# Nanobody design against a VapC family toxin

The target is a type II toxin-antitoxin system VapC family toxin from Acidobacteriota.

Target sequence: MAAIDTNVLVRLVTRDDAAQAEKADVFVTKHQPVLVTQLSVLELVWVLMSSYGMGKAKVIQVVRALLEMAELDLERPALLEAALETWEGAKADFADCFILETVKAASETPLGAFDATLAKLEGCKRL

Starting nanobody (numbered sequentially, not by an antibody scheme): QVQLQESGGGLVQAGGSLRLSCAASGRTSGLKNIGWFRQAPGKEREFVAAVSLPFDVPYNADSVKGRFTISRDNAKNTVSLQMNSLKPEDTAVYYCAASNSLPFSPDDVDYWGQGTQVTVSS

Co-folded model of the target and the binder:
């Protein structure tokens, strides 16, 4: 069973290096399904927004496309889907939404939060 | 099951521009790539540019970066290749191509258009 890191994900998604994107395509096709960790998805979202200037709506579309790909096995896909849904309707950043959904999945709410945008979400307590 | 129809080829002087179009019809929902290859006389078909459809992301071969731009119409049934700063070495038959697979080498292409000639004179 195989896995890929964030840099391979970036090549698959952005295709900013056509040769490396082709190598990534071949690898995930041959070894499917290929593990993608939660940490790699978090890092990918940050890289796409900060380094590639992608807007939130585009990044959500990209991560949802990754979730649907038979070649990839994203870790805890239901949690990731919940985090995307929460993030879509929120002003909080993706990492905060992912933290919140992780806490909800563990049945450990409320999540204490100083940030007003995160604190407004269901399951949070403003500190 | 997918039909591809190219248009827009022709003769142009070096430094000039052309815009190619490709209309896709049929069962397009399973496609992973749609784009362009080219073949000069005596050479093999080579990748030019494509859109990765799962991510809706355009990408180019290094040889045409900065000069060629691929785009997809909002209707999703047409891709266009804007070719600027054309050089005589860009002279080739240009083929619209599409695949059901993520890899997009010539061997991975499932559907080919008939091709349109682009000729760049000195």
């Amino acid at each position: 069973m195989a896995a890929i890191d964030t840099n391979v994900l970036v090549r698959l998604v952005t295709r900013d290096d056509a040769a490396q994107a082709e190598k990534a395509d071949v690898f995930v096709t041959k070894h499917q399904p290929v593990l993608v960790t939660q940490l790699s998805v978090l890092e990918l979202v940050w890289v796409l927004m900060s380094s590639y200037g992608m807007g939130k709506a585009k990044v959500i579309q990209v991560v949802r496309a990754l979730l649907e790909m038979a070649e990839l096995d994203l870790e805890r896909p239901a949690l990731l889907e919940a985090a995307l849904e929460t993030w879509e309707g929120a002003k909080a950043d993706f990492a905060d939404c992912f933290i919140l959904e992780t806490v909800k999945a563990a049945s450990e709410t409320p999540l204490g939060a100083f940030d007003a945008t995160l604190a407004k979400l269901e399951g949070c307590k403003r500190l | 099951q997918v039909q591809l129809q190219e248009s827009g080829g022709g003769l142009v002087q070096a430094g000039g521009s052309l815009r190619l179009s490709c209309a896709a019809s049929g069962r397009t929902s399973g496609l992973k790539n749609i784009g362009w290859f080219r073949q000069a006389p005596g050479k093999e078909r080579e990748f030019v540019a494509a859109v990765s459809l799962p991510f809706d992301v355009p990408y180019n071969a290094d040889s045409v970066k900065g000069r060629f731009t691929i785009s997809r119409d909002n209707a999703k049934n047409t891709v266009s290749l804007q070719m600027n700063s054309l050089k005589p070495e860009d002279t080739a038959v240009y083929y619209c191509a599409a695949s059901n697979s993520l890899p997009f080498s010539p061997d991975d292409v499932d559907y080919w258009g008939q091709g349109t000639q682009v000729t760049v004179s000195s």

All structures and effects on binding described here are computed predictions, not measurements.

## 1. Ser52Thr, Pro54Leu, Val57Asn and Leu102Ala

Ser52Thr, Pro54Leu and Val57Asn in CDR2, with Leu102Ala in CDR3, are predicted to give a much worse binder than the reference (the best design so far, here the starting nanobody).

In the reference, Ser52 and Val57 rest against target Arg15, and Val57 also meets Thr14. Pro54 grazes target Ala65, while Leu102 lies against Asp25, Met69 and Glu71. The variant cannot be placed reliably on the target. Shortening Leu102 may remove useful packing, but no single mutation can be blamed.

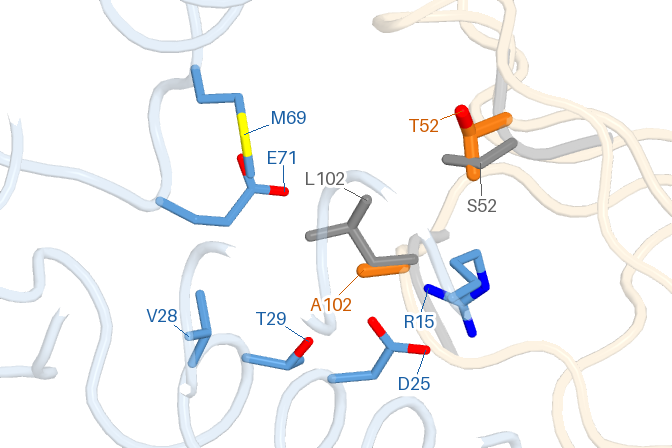
Leu102Ala and Ser52Thr near target Arg15, Asp25, Met69 and Glu71, with old side chains in gray, new ones in orange and target residues in blue. In every panel, a dashed line is a polar contact in that particular model; some don't hold up in repeat predictions, and the text doesn't count them.

## 2. Tyr59Pro

Tyr59Pro, in CDR2, is predicted to bind far more weakly than the reference.

Tyr59 lies against target Arg15, whereas proline makes no lasting contact. Binder Val57 also leaves Arg15 and picks up target Met54. New contacts from binder Phe55 to target Val62 and binder Ala61 to target Asp16 do not compensate. Aromatic rings pair well with arginine, so losing the ring is a likely cost, and proline may also strain the backbone.

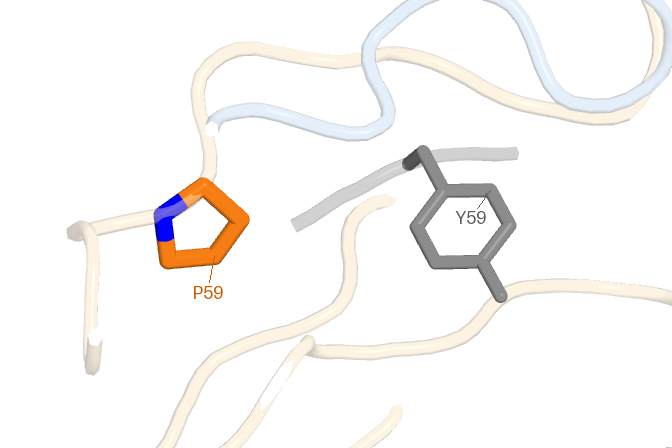
Tyr59Pro, with the old binder laid onto the new pose and no target residue close enough to draw.

## 3. Ser52Asn

Ser52Asn, in CDR2, seems to help binding in the model.

Asparagine sits against target Arg15, as serine does. The gains are elsewhere: binder Phe55 adds target Val62 to its hydrophobic partners, and binder Tyr59 reaches target Ala18. The slightly larger polar side chain may adjust how the loop settles. This variant becomes the reference.

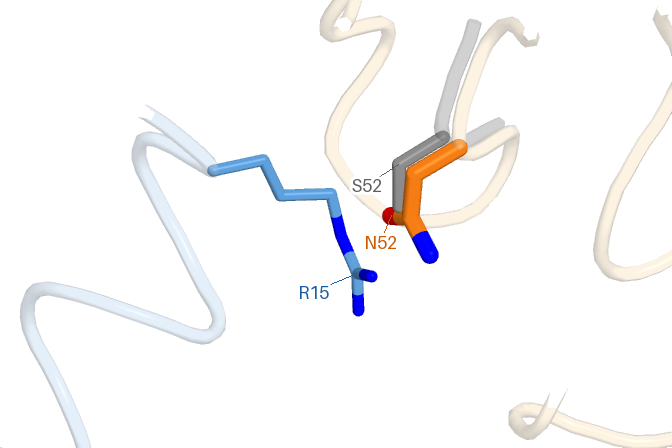
Ser52Asn beside target Arg15.

## 4. Pro103Thr

The CDR3 variant Pro103Thr, modelled in complex with the target, appears to be a much weaker binder.

Pro103 fits against Asp25, Val26 and Thr29 on a target helix, and threonine keeps only the first two. Binder Tyr59 loses target Ala18, and binder Phe104 loses its backbone hydrogen bond to target Glu22. A close approach of like charges, binder Asp108 and target Glu22, also disappears, without rescuing the variant. Proline probably supplies both a nonpolar surface and a stiff loop.

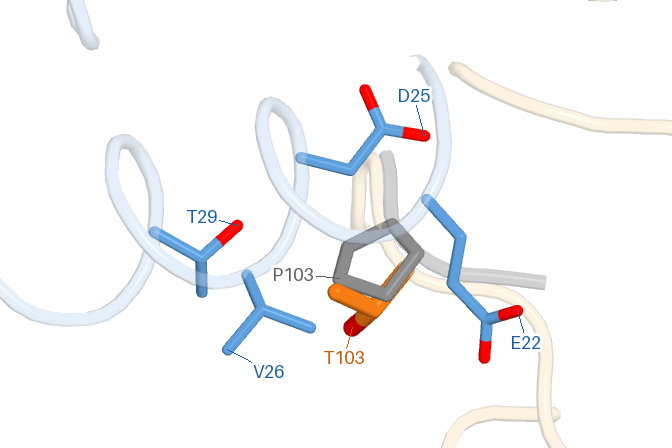
Pro103Thr with target Glu22, Asp25, Val26 and Thr29.

## 5. Ser99Pro

Introduced into the reference, Ser99Pro in CDR3 is a large setback for predicted binding.

Ser99 has no consistent contact with the target, so lost contacts do not explain why the variant finds no dependable pose. Proline restricts the backbone and removes an amide hydrogen, which could distort the base of CDR3.

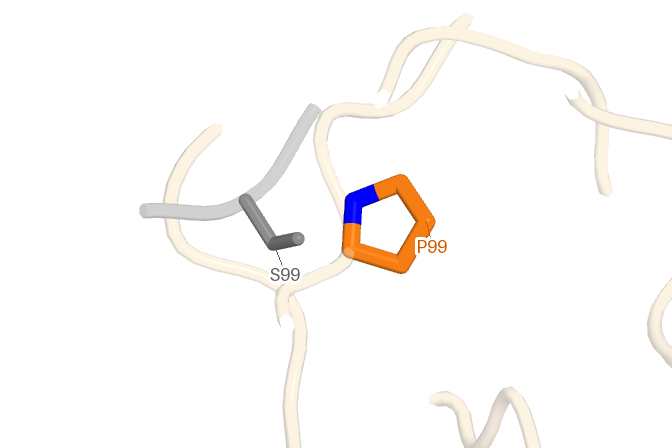
Ser99Pro, with the variant laid onto the earlier design's pose and no target residue close enough to draw.

## 6. Pro54Gly, Phe55Asp, Leu102Phe and Pro103Tyr

Pro54Gly and Phe55Asp in CDR2, with Leu102Phe and Pro103Tyr in CDR3, probably make a far worse binder, according to the prediction.

In the reference, Phe55 nestles among target Leu12, Val13, Val62, Ala65, Leu66 and Met69, and its backbone hydrogen-bonds to Lys58. Aspartate would bring a charge into this hydrophobic patch. The other mutations remove two prolines and put large rings where the binder meets target Asp25. The variant has no well-defined binding position. Phe55Asp is a plausible cause, but its effect is not isolated.

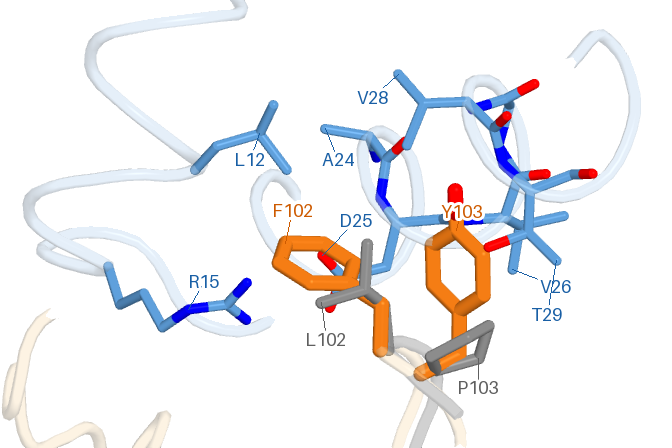
Pro103Tyr and Leu102Phe, laid onto the earlier design's pose, near target Leu12, Arg15 and the stretch from Ala24 to Thr29.

## 7. Tyr59Thr

Against the reference, Tyr59Thr in CDR2 comes out weaker in computed binding.

Tyrosine touches target Arg15 and Ala18, while the shorter threonine holds on to neither. The backbone hydrogen bond from binder Phe104 to target Glu22 also goes. Proline and threonine both give up Arg15, which suggests that the reach of the tyrosine ring matters.

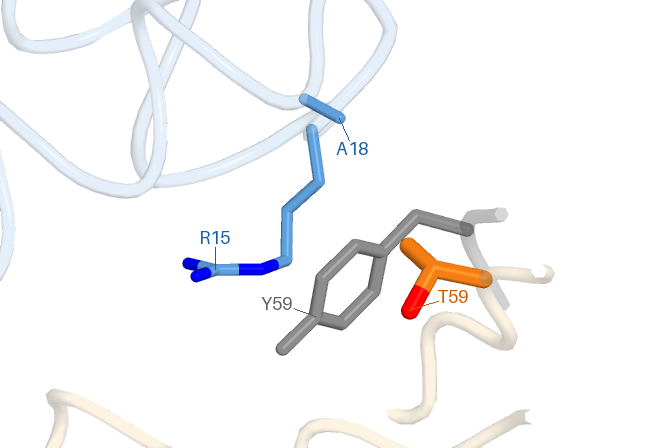
Tyr59Thr with target Arg15 and Ala18.

## 8. Leu102Tyr

Leu102Tyr, in CDR3, seems not to matter for predicted binding.

Leucine contacts target Asp25 and Glu71. Tyrosine keeps Asp25 and exchanges Glu71 for Arg15. In CDR2, Asn52 gains hydrogen bonds to the backbone of target Leu12 and Val13, and Asp56 gains a backbone hydrogen bond to target Lys58. Meanwhile, binder Phe55, Val57 and Tyr59 lose target Leu12, Arg15 and Ala18, respectively. Gains and losses appear to cancel, and the reference keeps Leu102.

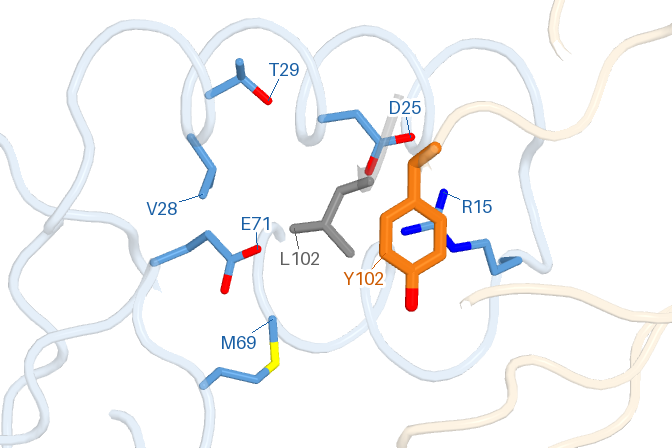
Leu102Tyr among target Arg15, Asp25, Val28, Thr29, Met69 and Glu71.

## 9. Val57Tyr

Modelled with the target, the CDR2 variant Val57Tyr is seemingly no different as a binder.

Valine lies on target Thr14 and Arg15, and tyrosine on Thr14 and Met54. Binder Asn52 and Asp56 gain the same hydrogen bonds as with Leu102Tyr. In exchange, binder Phe55 loses target Leu12, Tyr59 loses Ala18, and Pro103 loses Val26. There seems to be room for a ring but no net benefit, so Val57 stays.

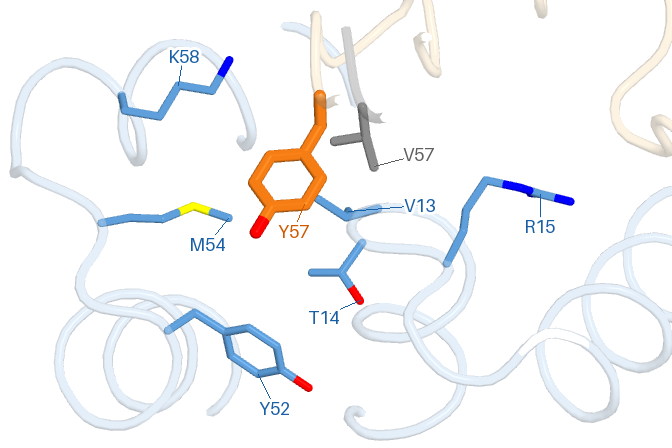
Val57Tyr with target Val13, Thr14, Arg15, Tyr52, Met54 and Lys58.

## 10. Asn52Met, Leu102Arg, Pro103Lys and Phe104Val

Introduced together, Asn52Met in CDR2 and Leu102Arg, Pro103Lys and Phe104Val in CDR3 are a major setback for modelled binding.

In the reference, Asn52 meets target Arg15, and the three CDR3 residues lie near the acidic Glu22, Asp25 and Glu71. Positive charges might seem to suit that surface, yet no convincing complex forms. Losing the compact leucine and proline may outweigh any attraction, although the four effects cannot be separated.

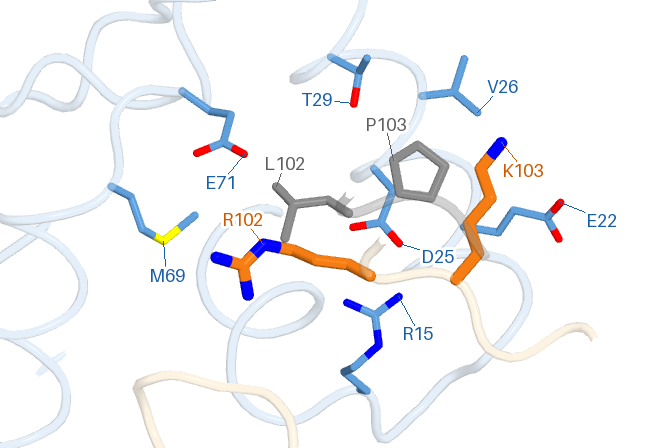
Leu102Arg and Pro103Lys near target Arg15, Glu22, Asp25, Val26, Thr29, Met69 and Glu71.

## 11. Asp56Leu

Asp56Leu, in CDR2, is probably a neutral change for computed binding.

Aspartate only brushes target Lys58, and leucine only brushes Lys58 and Gln61. Swapping a negative charge for a nonpolar group has little effect, which suggests that this side chain sits at the edge of the interface. Asp56 is retained.

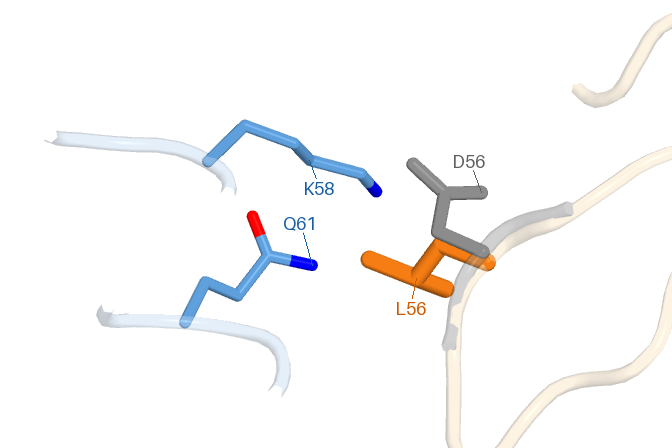
Asp56Leu beside target Lys58 and Gln61.

## 12. Phe104Lys

Compared with the reference, Phe104Lys in CDR3 is predicted to be weaker.

Phe104 hydrogen-bonds to target Glu22 through its backbone. Lysine instead lies against Glu22 and forms a salt bridge with it, and the pose shifts. CDR2 shows the same gains and losses as with Leu102Tyr, so these alone do not explain the drop. An exposed salt bridge often contributes little, and the phenyl ring may help support the loop.

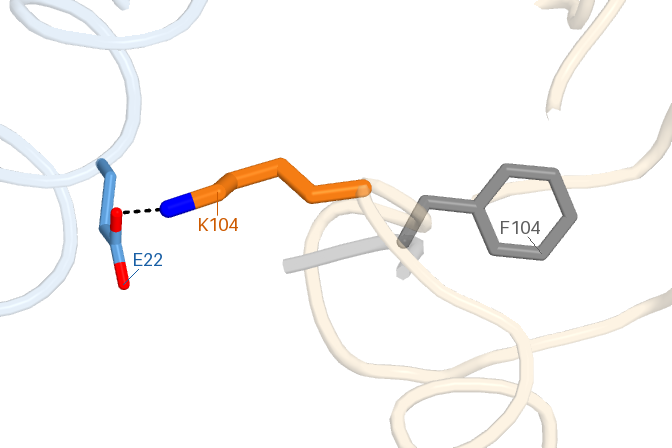
Phe104Lys and target Glu22, with the old binder laid onto the new pose.

## 13. Asn52Leu

In the model, Asn52Leu in CDR2 seems to hurt binding.

Leucine still rests on target Arg15, but binder Phe55 loses target Leu12, Tyr59 loses Ala18, and Phe104 loses its backbone hydrogen bond to Glu22. Since leucine is close to asparagine in size, polarity or shape probably makes the difference in this spot near the target's backbone.

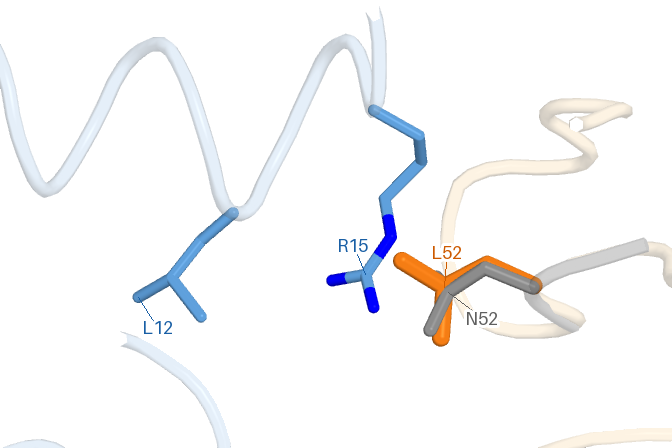
Asn52Leu with target Leu12 and Arg15.

## 14. Ser105Trp

The CDR3 variant Ser105Trp, modelled on the target, looks like a much weaker binder.

Serine hardly reaches target Glu22, while tryptophan presses against it and forms a hydrogen bond. Binder Phe104 loses its own bond to Glu22, and binder Tyr59 loses target Ala18. These small changes do not account well for so large a drop, but the bulky ring may disturb how CDR3 sits.

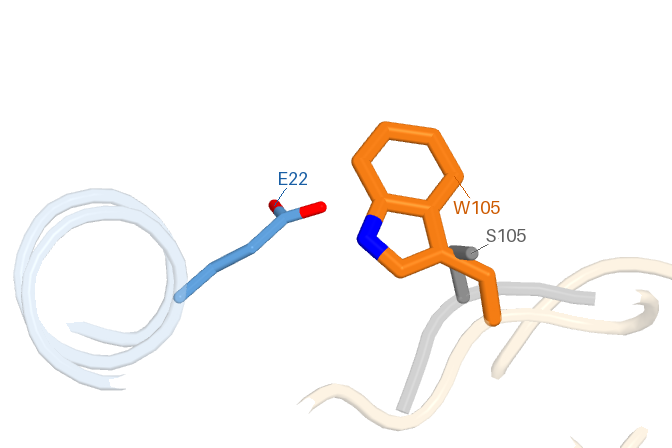
Ser105Trp beside target Glu22.

## 15. Lys32Arg, Val57Thr, Asn100Tyr and Val109Ile

Introduced into the reference, Lys32Arg in CDR1, Val57Thr in CDR2, and Asn100Tyr and Val109Ile in CDR3 are an improvement for predicted binding.

Arg32 preserves the salt bridge to target Glu71. Thr57, similar in shape to valine, keeps the contacts with target Thr14 and Arg15 and adds a hydrogen bond to the backbone of Val13. Positions 100 and 109 make no persistent target contact before or after, and binder Leu102 loses target Glu71. The new hydrogen bond is an appealing explanation, but none of the mutations is tested alone. All four pass into the new reference.

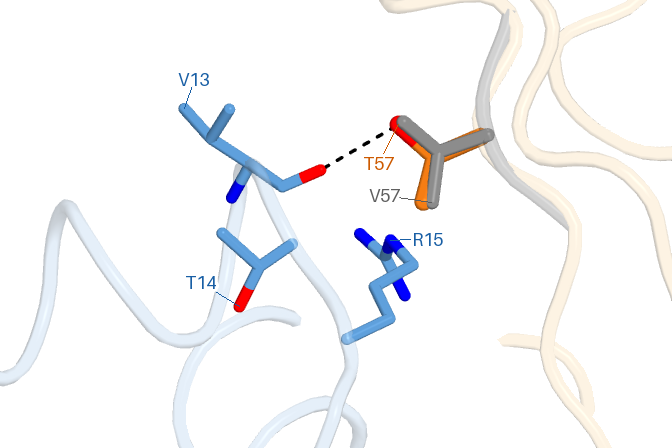
Val57Thr with target Val13, Thr14 and Arg15.

## 16. Asn52Ser

Asn52Ser, which restores the starting residue in CDR2, probably gives a better binder, as modelled.

Asparagine rests on target Arg15, whereas serine only skims Arg15 and Leu12. Binder Pro54 now meets target Met69, and binder Leu102 gains Val28 and recovers Glu71. Binder Tyr59 loses target Ala18, and two hydrogen bonds go: framework Lys65 to the backbone of target Asp16, and the Phe104 backbone to target Glu22.

Asparagine is favored in the starting background, so the preference evidently depends on the other mutations. With Thr57 nearby, the smaller serine may let the loops settle more closely. The mutation is kept.

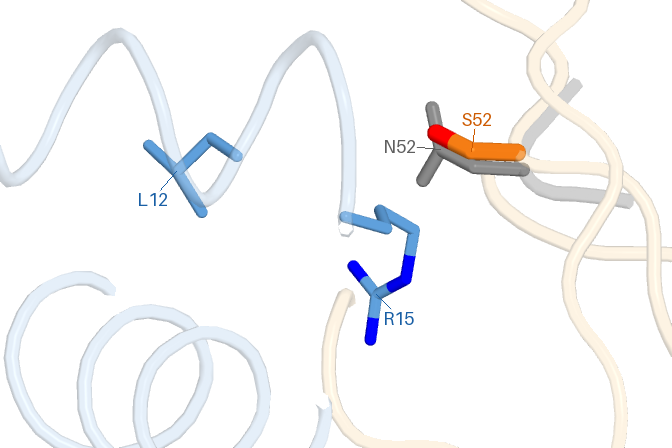
Asn52Ser with target Leu12 and Arg15.

## Final design

The Asn52Ser variant is the best overall and is predicted to bind far better than the starting nanobody, with a confidently modelled interface. Its net changes are Lys32Arg, Val57Thr, Asn100Tyr and Val109Ile.

Final sequence: QVQLQESGGGLVQAGGSLRLSCAASGRTSGLRNIGWFRQAPGKEREFVAAVSLPFDTPYNADSVKGRFTISRDNAKNTVSLQMNSLKPEDTAVYYCAASYSLPFSPDDIDYWGQGTQVTVSS

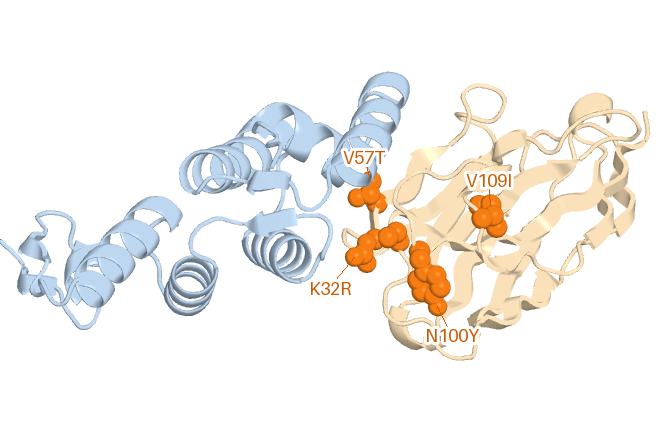
The final complex, with the target in pale blue, the binder in pale orange and side chains that differ from the start as orange spheres.

## What the predictions favor

In CDR2, the predictions favor a large hydrophobic side chain at position 55, where phenylalanine covers the target patch of Leu12, Val13, Val62, Ala65, Leu66 and Met69. Pro54 adds packing on Met69. Around target Arg15, the preferred binder residues are an aromatic Tyr59, a small polar residue at 52, and Thr57, which also bonds to the target's backbone.

In CDR3, nonpolar Leu102 and rigid Pro103 cover target Asp25, Val26, Val28 and Thr29, with Leu102 also reaching Met69 and Glu71. In CDR1, a positive residue at 32 pairs with target Glu71. Leucine at 56 and tyrosine at 57 or 102 are tolerated without predicted gain.

The predictions argue against proline at binder positions 59 or 99, threonine at 59 or 103, and leucine at 52. They also disfavor reaching for target Glu22 with Lys104 or Trp105, since both form new bonds yet are predicted to weaken binding.